The binder covers a mostly helical face of an acyl carrier protein from Streptomycetaceae, where leucine, valine, proline and phenylalanine side chains lie among small polar residues and charged groups. All structures here are computed, and every verdict on binding comes from a prediction of the interface, not from a measurement.

Target sequence: MTEQQLTAYLVEFIADILDLPPGEVGTDVPLEYLGVDSATALVLVTCLSEYLRREVRPVEVFDHPSVQELAEHLAGPVSEGAGAA

Starting binder, a 92-residue miniprotein: SKEEVIYRIKVLADRAFNLMKLIKEHLEESGDPEIEELYEQLEDLMDELKKVVVDLMKGKKSDEELLKELEEIEEKMMDIHDKFVDHIAEEN

Here is the predicted structure of the unmutated complex.
């Protein structure tokens, strides 16, 4: 998964959950500032785990709390390993 | 009810993330290994909460079973919080 694919997934997920136009989902602000509450973050982590076919822990969202940071994190460290599983 | 399960998840998730912020801020200032252990326990508790979310979304367990698990998670989180507060009080 590329950073761009992950960013698009996250923007569409957040836009859908918050009922916002995707263009209003800032990628450089904390998810909490967009209105993503903690429960929605857990749902996001769950959906990301299935999308990437690997475990994504809630602490990863806590440590990388924006779309940009989370997408960079998820693409960088394990971008090729997810496909092998 | 499923609405009650969702509400409980929301409350616990909010409390857990807020507690993670507090513990991490203290840990970054002190580097205290006992506080680091509490932070790691809280990380693992968040994994348990994610599992409840998974089970809810997939319909694997009854609402009553999920509420019981959420109560157990809440007790563990309160225990972590109490240990954190007690430890900070001892530092003073």
């Amino acid at each position: 998964m590329t950073e761009q694919q992950l960013t698009a997934y996250l923007v569409e997920f957040i836009a859908d959950i918050l009922d916002l136009p995707p263009g209003e989902v800032g990628t450089d602000v904390p998810l909490e500032y967009l209105g993503v509450d903690s429960a929605t973050a857990l749902v996001l982590v769950t959906c990301l785990s299935e999308y990437l076919r690997r475990e994504v822990r809630p602490v990863e969202v806590f440590d990388h709390p924006s779309v940009q940071e989370l997408a960079e994190h998820l693409a960088g460290p394990v971008s090729e390993g997810a496909g092998a599983a | 009810s499923k609405e009650e399960v969702i509400y409980r998840i929301k409350v616990l998730a909010d409390r857990a993330f807020n507690l993670m912020k507090l513990i991490k801020e203290h840990l970054e200032e002190s580097g205290d290994p006992e506080i680091e252990e509490l932070y790691e326990q809280l990380e693992d508790l968040m994994d348990e909460l994610k599992k409840v979310v998974v089970d809810l979304m997939k319909g694997k367990k009854s609402d009553e079973e999920l509420l019981k698990e959420l109560e157990e998670i809440e007790e563990k989180m309160m225990d972590i919080h109490d240990k954190f507060v007690d430890h900070i009080a001892e530092e003073n």

The binder's first helix lies against target Ser38, Ala39 and Phe62. Its second runs past target Leu42, Val43 and Thr46 and the loop bearing Arg57. Every mutation is made in the binder, on the best design so far, called the parent.

## Trial 1

Binder Val54, in helix 2, rests against target Thr46. What does V54T do?

Prediction: The modelled interface improves, and this design becomes the parent. Thr54 still meets target Thr46, and binder Lys24 gains contact with target Phe62. A hydroxyl on a valine-sized side chain may better suit the polar neighbour.

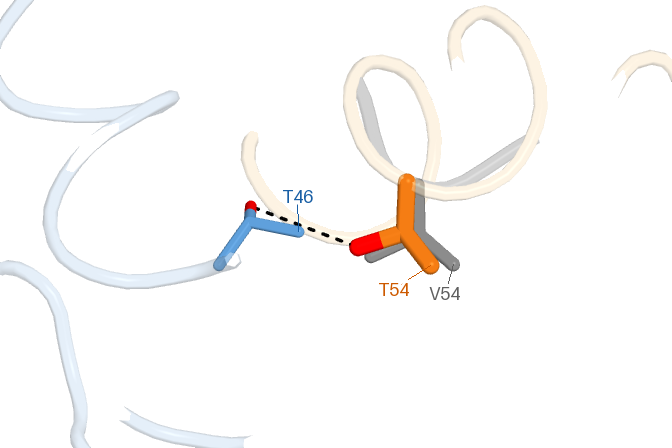
V54T beside target Thr46, with the old side chain gray, the new one orange and target residues blue. The close-ups each come from a single predicted structure, whose polar contacts are dashed; the description keeps to bonds found in a majority of the models.

## Trial 2

Binder Ala13, in helix 1, sits against target Ser38. How does A13I fare?

Prediction: Computed binding goes down sharply, and the binder cannot be placed reliably. Isoleucine probably needs more room than this close approach allows.

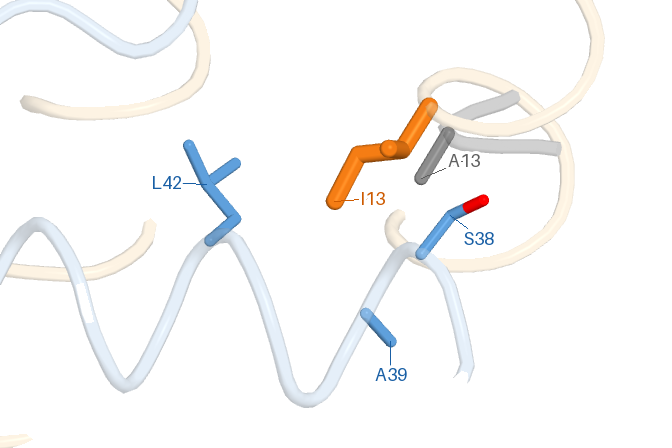
A13I with target Ser38, Ala39 and Leu42.

## Trial 3

Binder Lys21, in helix 1, touches target Phe62, while binder Arg15 and Leu66 have no lasting target contact. What follows from R15D, K21R and L66A?

Prediction: Computed binding is about level, so the parent stays. Arg21 keeps target Phe62 and forms a salt bridge with target Glu32, without net benefit in this combination.

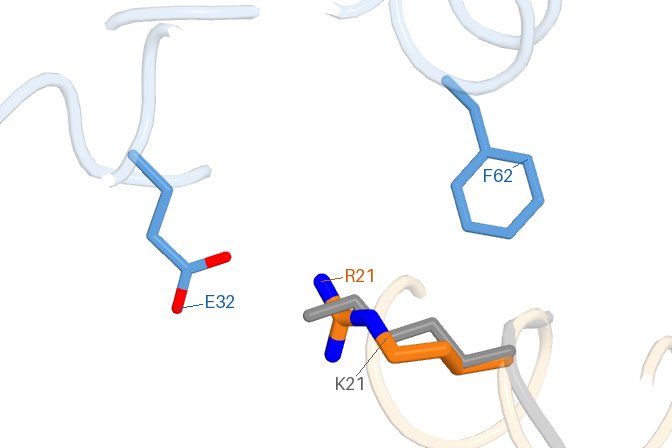
K21R with target Glu32 and Phe62.

## Trial 4

Binder Ala16, in helix 1, makes no consistent contact with the target. What is expected of A16L?

Prediction: The mutation is predicted to weaken binding. Leu16 does not engage the target either, so the contacts offer no explanation.

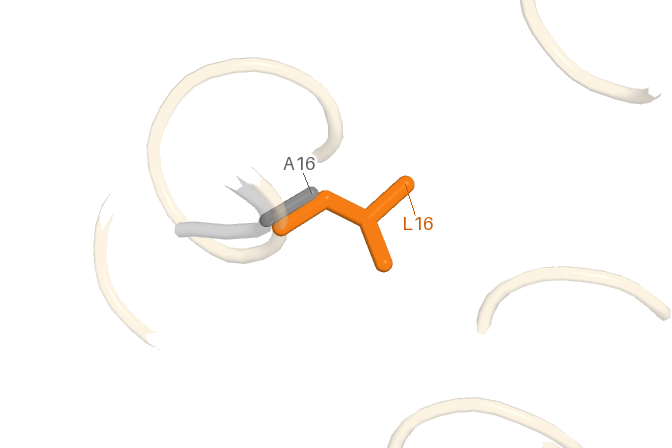
A16L, with no target residue near enough to draw.

## Trial 5

Binder Glu43, in helix 2, leans on target Val59. What happens with E43A?

Prediction: The modelled interface fares much as before, and the parent is kept. Ala43 still reaches target Val59, while binder Tyr39 now meets that valine and hydrogen-bonds to target Asp63. The glutamate's charge appears dispensable.

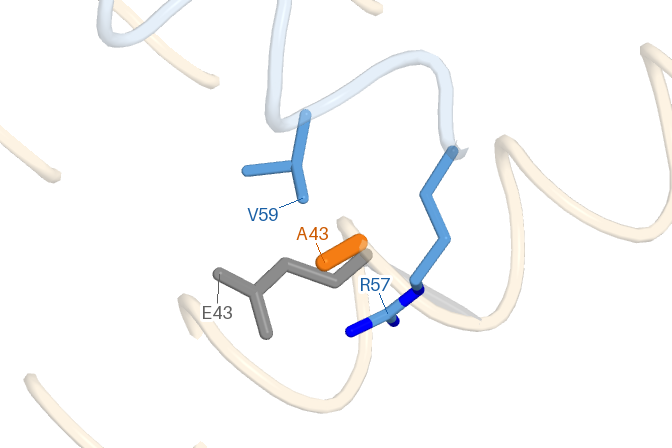
E43A with target Arg57 and Val59.

## Trial 6

Binder Ile9 and Asp14 graze target Ala39 and Ser38 respectively, and binder Val53 sits on target Leu42 and Val43. What do I9V, D14N and V53I do together?

Prediction: They are predicted to destabilize the complex severely. No dependable arrangement emerges, and this trial cannot single out a cause.

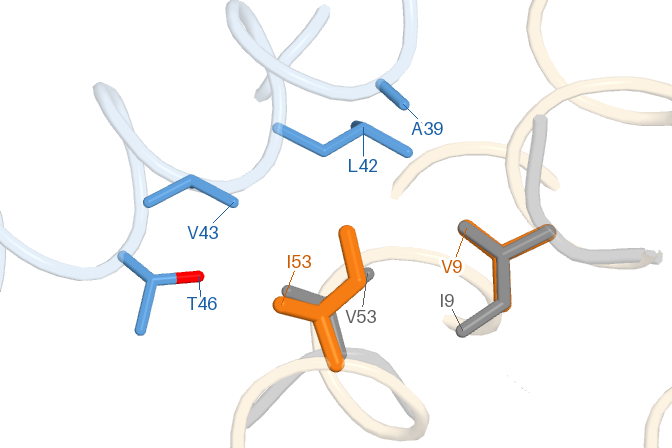
V53I and I9V, laid onto the parent's pose, with target Ala39, Leu42, Val43 and Thr46.

## Trial 7

In helix 2, binder Asp44 and Lys58 form salt bridges with target Arg57 and Glu50, and binder Val53 covers target Leu42 and Val43. How do D44Y, V53L and K58R fare?

Prediction: The modelled interface deteriorates greatly. Leu53 and Arg58 keep their partners, but Tyr44 only brushes target Arg57. Binder Thr54 loses target Thr46, and binder Met57 loses target Val43, suggesting that the combination unseats part of the helix.

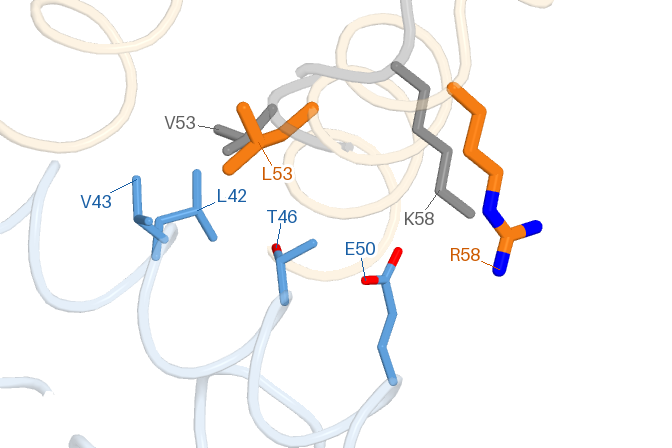
V53L and K58R with target Leu42, Val43, Thr46 and Glu50.

## Trial 8

Binder Asp44 pairs with target Arg57. What does D44Q do alone?

Prediction: Computed binding hardly moves, and the parent stands. Gln44 only skims target Arg57, so the salt bridge seems to contribute little, and its loss alone is unlikely to explain trial 7.

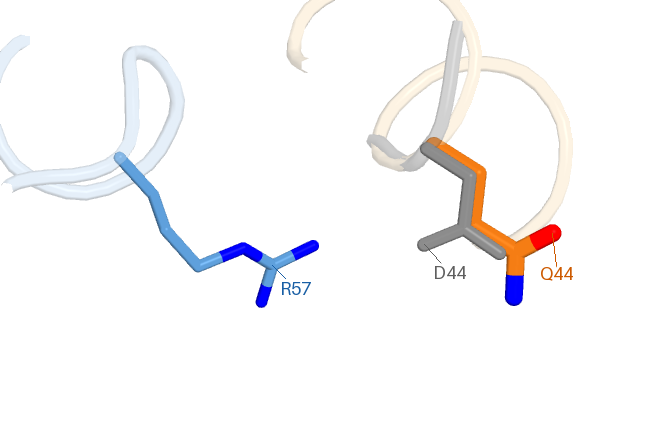
D44Q beside target Arg57.

## Trial 9

Binder Lys50, in helix 2, lies on target Val45 and Pro58, hydrogen-bonds to target Ser49 and the Val56 backbone, and pairs with target Glu55. Binder Ala13 meets target Ser38, and binder Asp44 target Arg57. What comes of A13H, D44E and K50S?

Prediction: Together they are predicted to weaken binding greatly. The model finds no convincing placement. Crowding at position 13 would fit trial 2, though the other mutations may contribute.

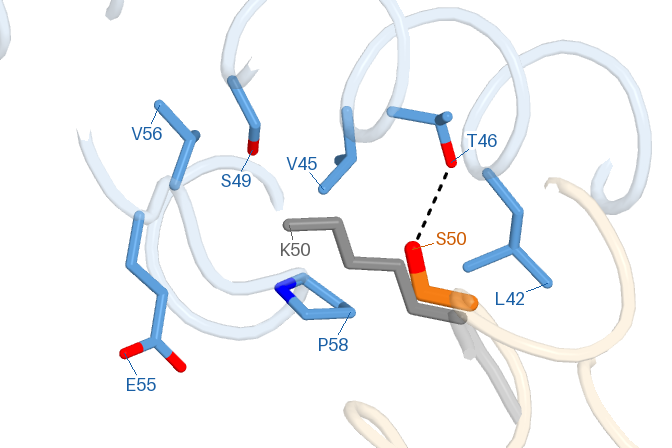
K50S with target Val45, Ser49, Glu55, Val56 and Pro58.

## Trial 10

Binder Ala13 adjoins target Ser38. What is the effect of A13L?

Prediction: Computed binding goes down steeply, leaving the binder's position uncertain. Leucine branches differently from isoleucine yet fares similarly, which points to bulk as the likely trouble.

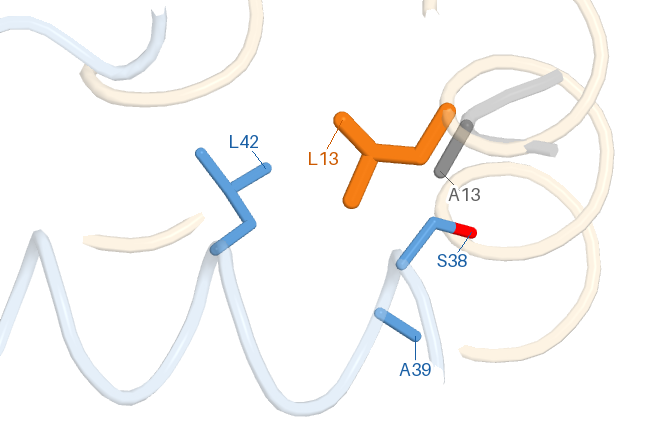
A13L with target Ser38, Ala39 and Leu42.

## Trial 11

Along helix 1, binder Ala13 touches target Ser38, binder Lys21 touches target Phe62, and binder Phe17 spans both. What results from A13F, F17R and K21G?

Prediction: The set is predicted to destabilize the complex strongly, and no trustworthy docking remains. Bulk at 13, charge in place of a ring at 17 and a helix-loosening glycine at 21 are all plausible causes.

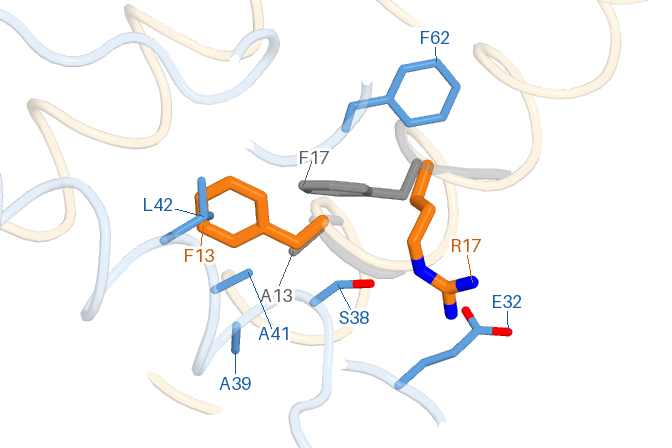
F17R and A13F, laid onto the parent's pose, with target Ser38, Ala39, Leu42 and Phe62.

## Trial 12

Binder Met20 touches target Val59 and Phe62, binder Met57 touches target Val43 and Thr46, and binder Lys50 makes its polar links beside target Val45 and Pro58. How do M20V, K50L and M57L fare?

Prediction: Computed binding holds roughly steady, and the parent remains. Val20 keeps only target Phe62, Leu57 keeps its partners, and Leu50 trades the polar links for target Leu42. Binder Ala13 gains target Ala39, and binder Phe17 gains target Leu42. Added nonpolar contact may offset the losses.

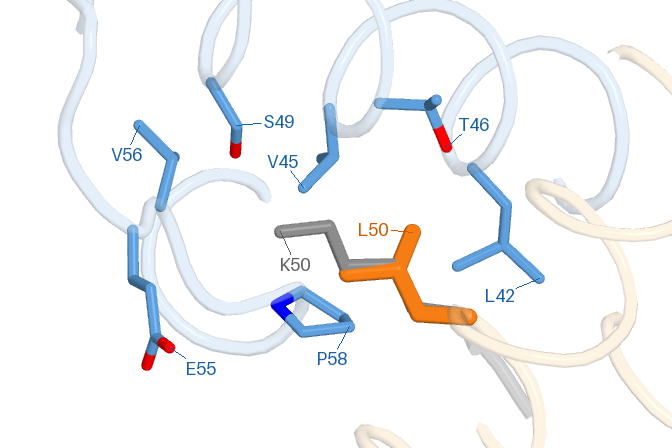
K50L with target Leu42, Val45, Ser49, Glu55 and Pro58.

## Trial 13

Binder Phe17 lies against target Ser38 and Phe62. What does F17L do?

Prediction: The modelled interface deteriorates sharply. Leu17 keeps both partners, but binder Lys21 and Lys24 lose target Phe62, and binder Met20 loses target Val59. A salt bridge from binder Lys10 to target Asp37 appears without making up the difference. The aromatic ring probably helps seat this stretch of helix.

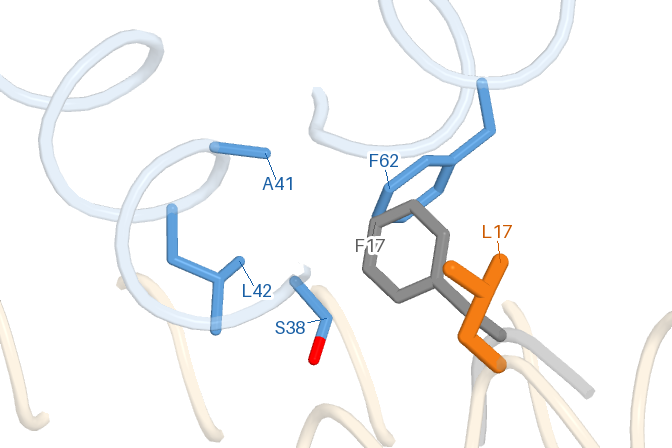
F17L with target Ser38, Ala41, Leu42 and Phe62.

## Trial 14

Binder Tyr39, in helix 2, lightly contacts target Val59, Phe62 and Asp63. Binder Ala13 meets target Ser38, and binder Lys50 links to target Ser49, Glu55 and Val56. What follows from A13G, Y39K and K50R?

Prediction: Computed binding goes down by a large margin. The Gly13 backbone hydrogen-bonds to target Ser38, Lys39 has no stable partner, and Arg50 retains only target Val45 and Pro58. Binder Met20 loses target Val59, while binder Lys10 pairs with target Asp37. Glycine may loosen helix 1, but the effects cannot be separated.

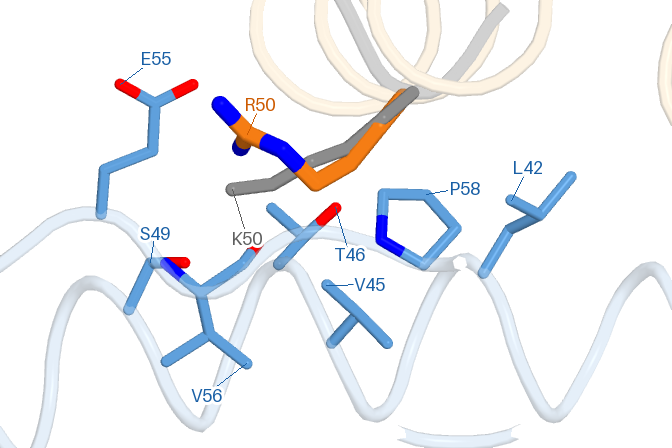
K50R with target Val45, Ser49, Glu55, Val56 and Pro58.

## Trial 15

Binder Val53 rests on target Leu42 and Val43. What does V53I do by itself?

Prediction: Predicted binding is essentially unchanged, so the parent is retained. Ile53 keeps both partners. Binder Phe17 and Met46 gain target Leu42 and binder Ala13 gains target Ala39, while binder Thr54 loses target Thr46. The loss in trial 6 therefore probably involves I9V, D14N or the combination.

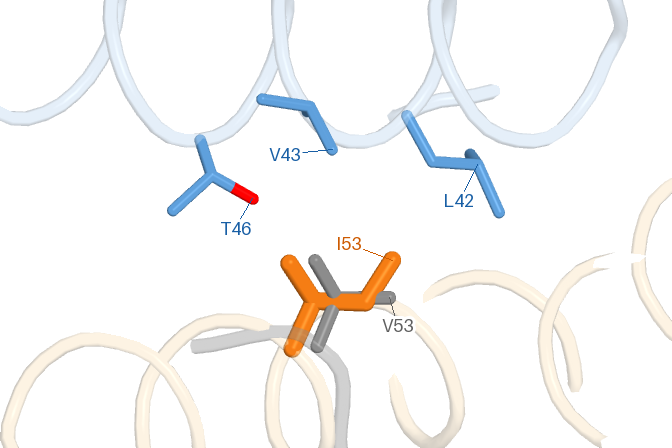
V53I with target Leu42, Val43 and Thr46.

## Trial 16

Binder Lys21 lies alongside target Phe62. How does K21Y fare?

Prediction: The modelled interface is about as good as before, and the parent stays. Tyr21 also meets target Phe62, suggesting that either a ring or a long aliphatic chain can serve here.

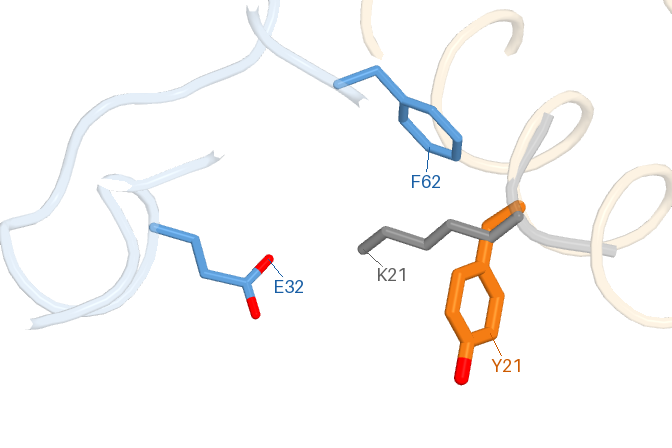
K21Y with target Glu32 and Phe62.

## Trial 17

Binder Met20 contacts target Val59 and Phe62, binder Lys21 contacts target Phe62, and binder Met46, in helix 2, contacts target Pro58. What do M20L, K21R and M46L do?

Prediction: They are predicted to strengthen binding, and this design becomes the parent. Leu20 and Arg21 meet target Phe62, Arg21 adds a salt bridge to target Glu32, and Leu46 keeps target Pro58. Binder Phe17 gains target Leu42. The same bridge brings no net gain in trial 3, so the less flexible leucines may matter, but no mutation is isolated.

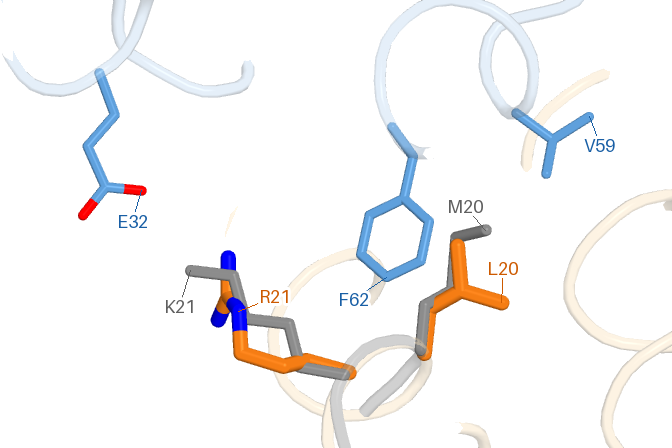
M20L and K21R with target Glu32, Val59 and Phe62.

## Trial 18

Binder Glu40, in helix 2, and Glu65 and Glu74, in helix 3, have no persistent target contacts. What comes of E40N, E65T and E74D?

Prediction: Computed binding stays about the same, and the parent is kept. The replacements also stay clear of the target, which probably explains the indifference.

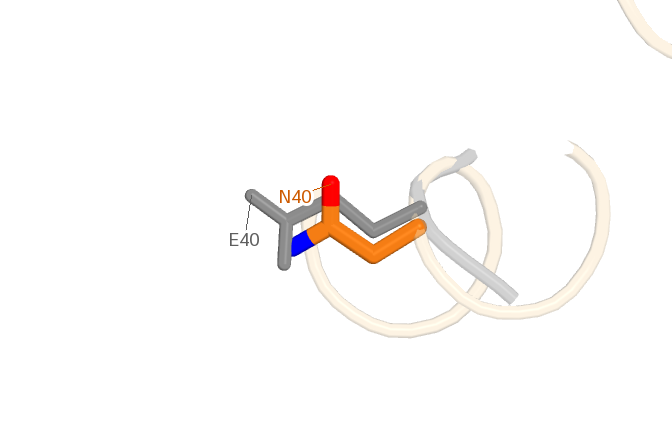
E40N, with no target residue near enough to draw.

## What the predictions favor

The best design comes from trial 17 and carries M20L, K21R, M46L and V54T. Its interface is modelled with confidence, and its predicted binding is far better than that of the starting design.

Final sequence: SKEEVIYRIKVLADRAFNLLRLIKEHLEESGDPEIEELYEQLEDLLDELKKVVTDLMKGKKSDEELLKELEEIEEKMMDIHDKFVDHIAEEN

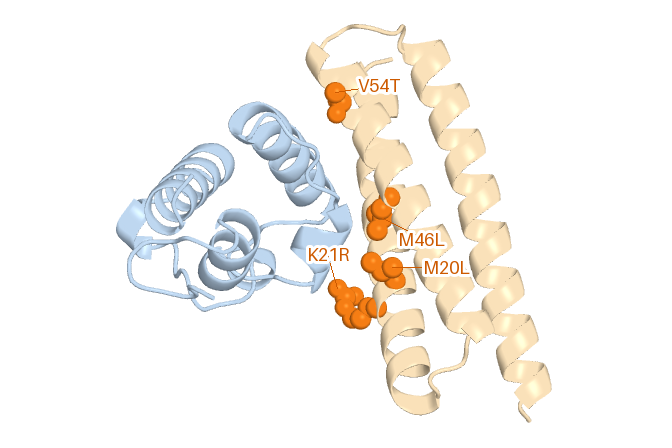
The final complex, with the target pale blue, the binder pale orange and the mutated side chains as orange spheres.

On helix 1, the predictions favor a small alanine at binder position 13, against target Ser38, and phenylalanine at 17, spanning target Ser38, Leu42 and Phe62. Binder Leu20, Arg21 and Lys24 gather around target Phe62, with the basic side chains reaching target Glu32 and Asp63.

On helix 2, the favored design sets binder Leu46, Leu49, Val53 and Met57 over target Pro58, Leu42 and Val43, with threonine at 54 facing target Thr46. Isoleucine is tolerated at 53. Position 50 seems to want a side chain that covers target Val45 and Pro58, as lysine does or, in one combination, leucine. Binder Asp44 and Asp47 pair with target Arg57, although the charge at either 43 or 44 can go at little predicted cost.

The predictions argue against bulk at binder position 13 and against leucine at 16 or 17. Leucine at 53 and serine or arginine at 50 occur only in unfavorable combinations, so their own effects remain uncertain.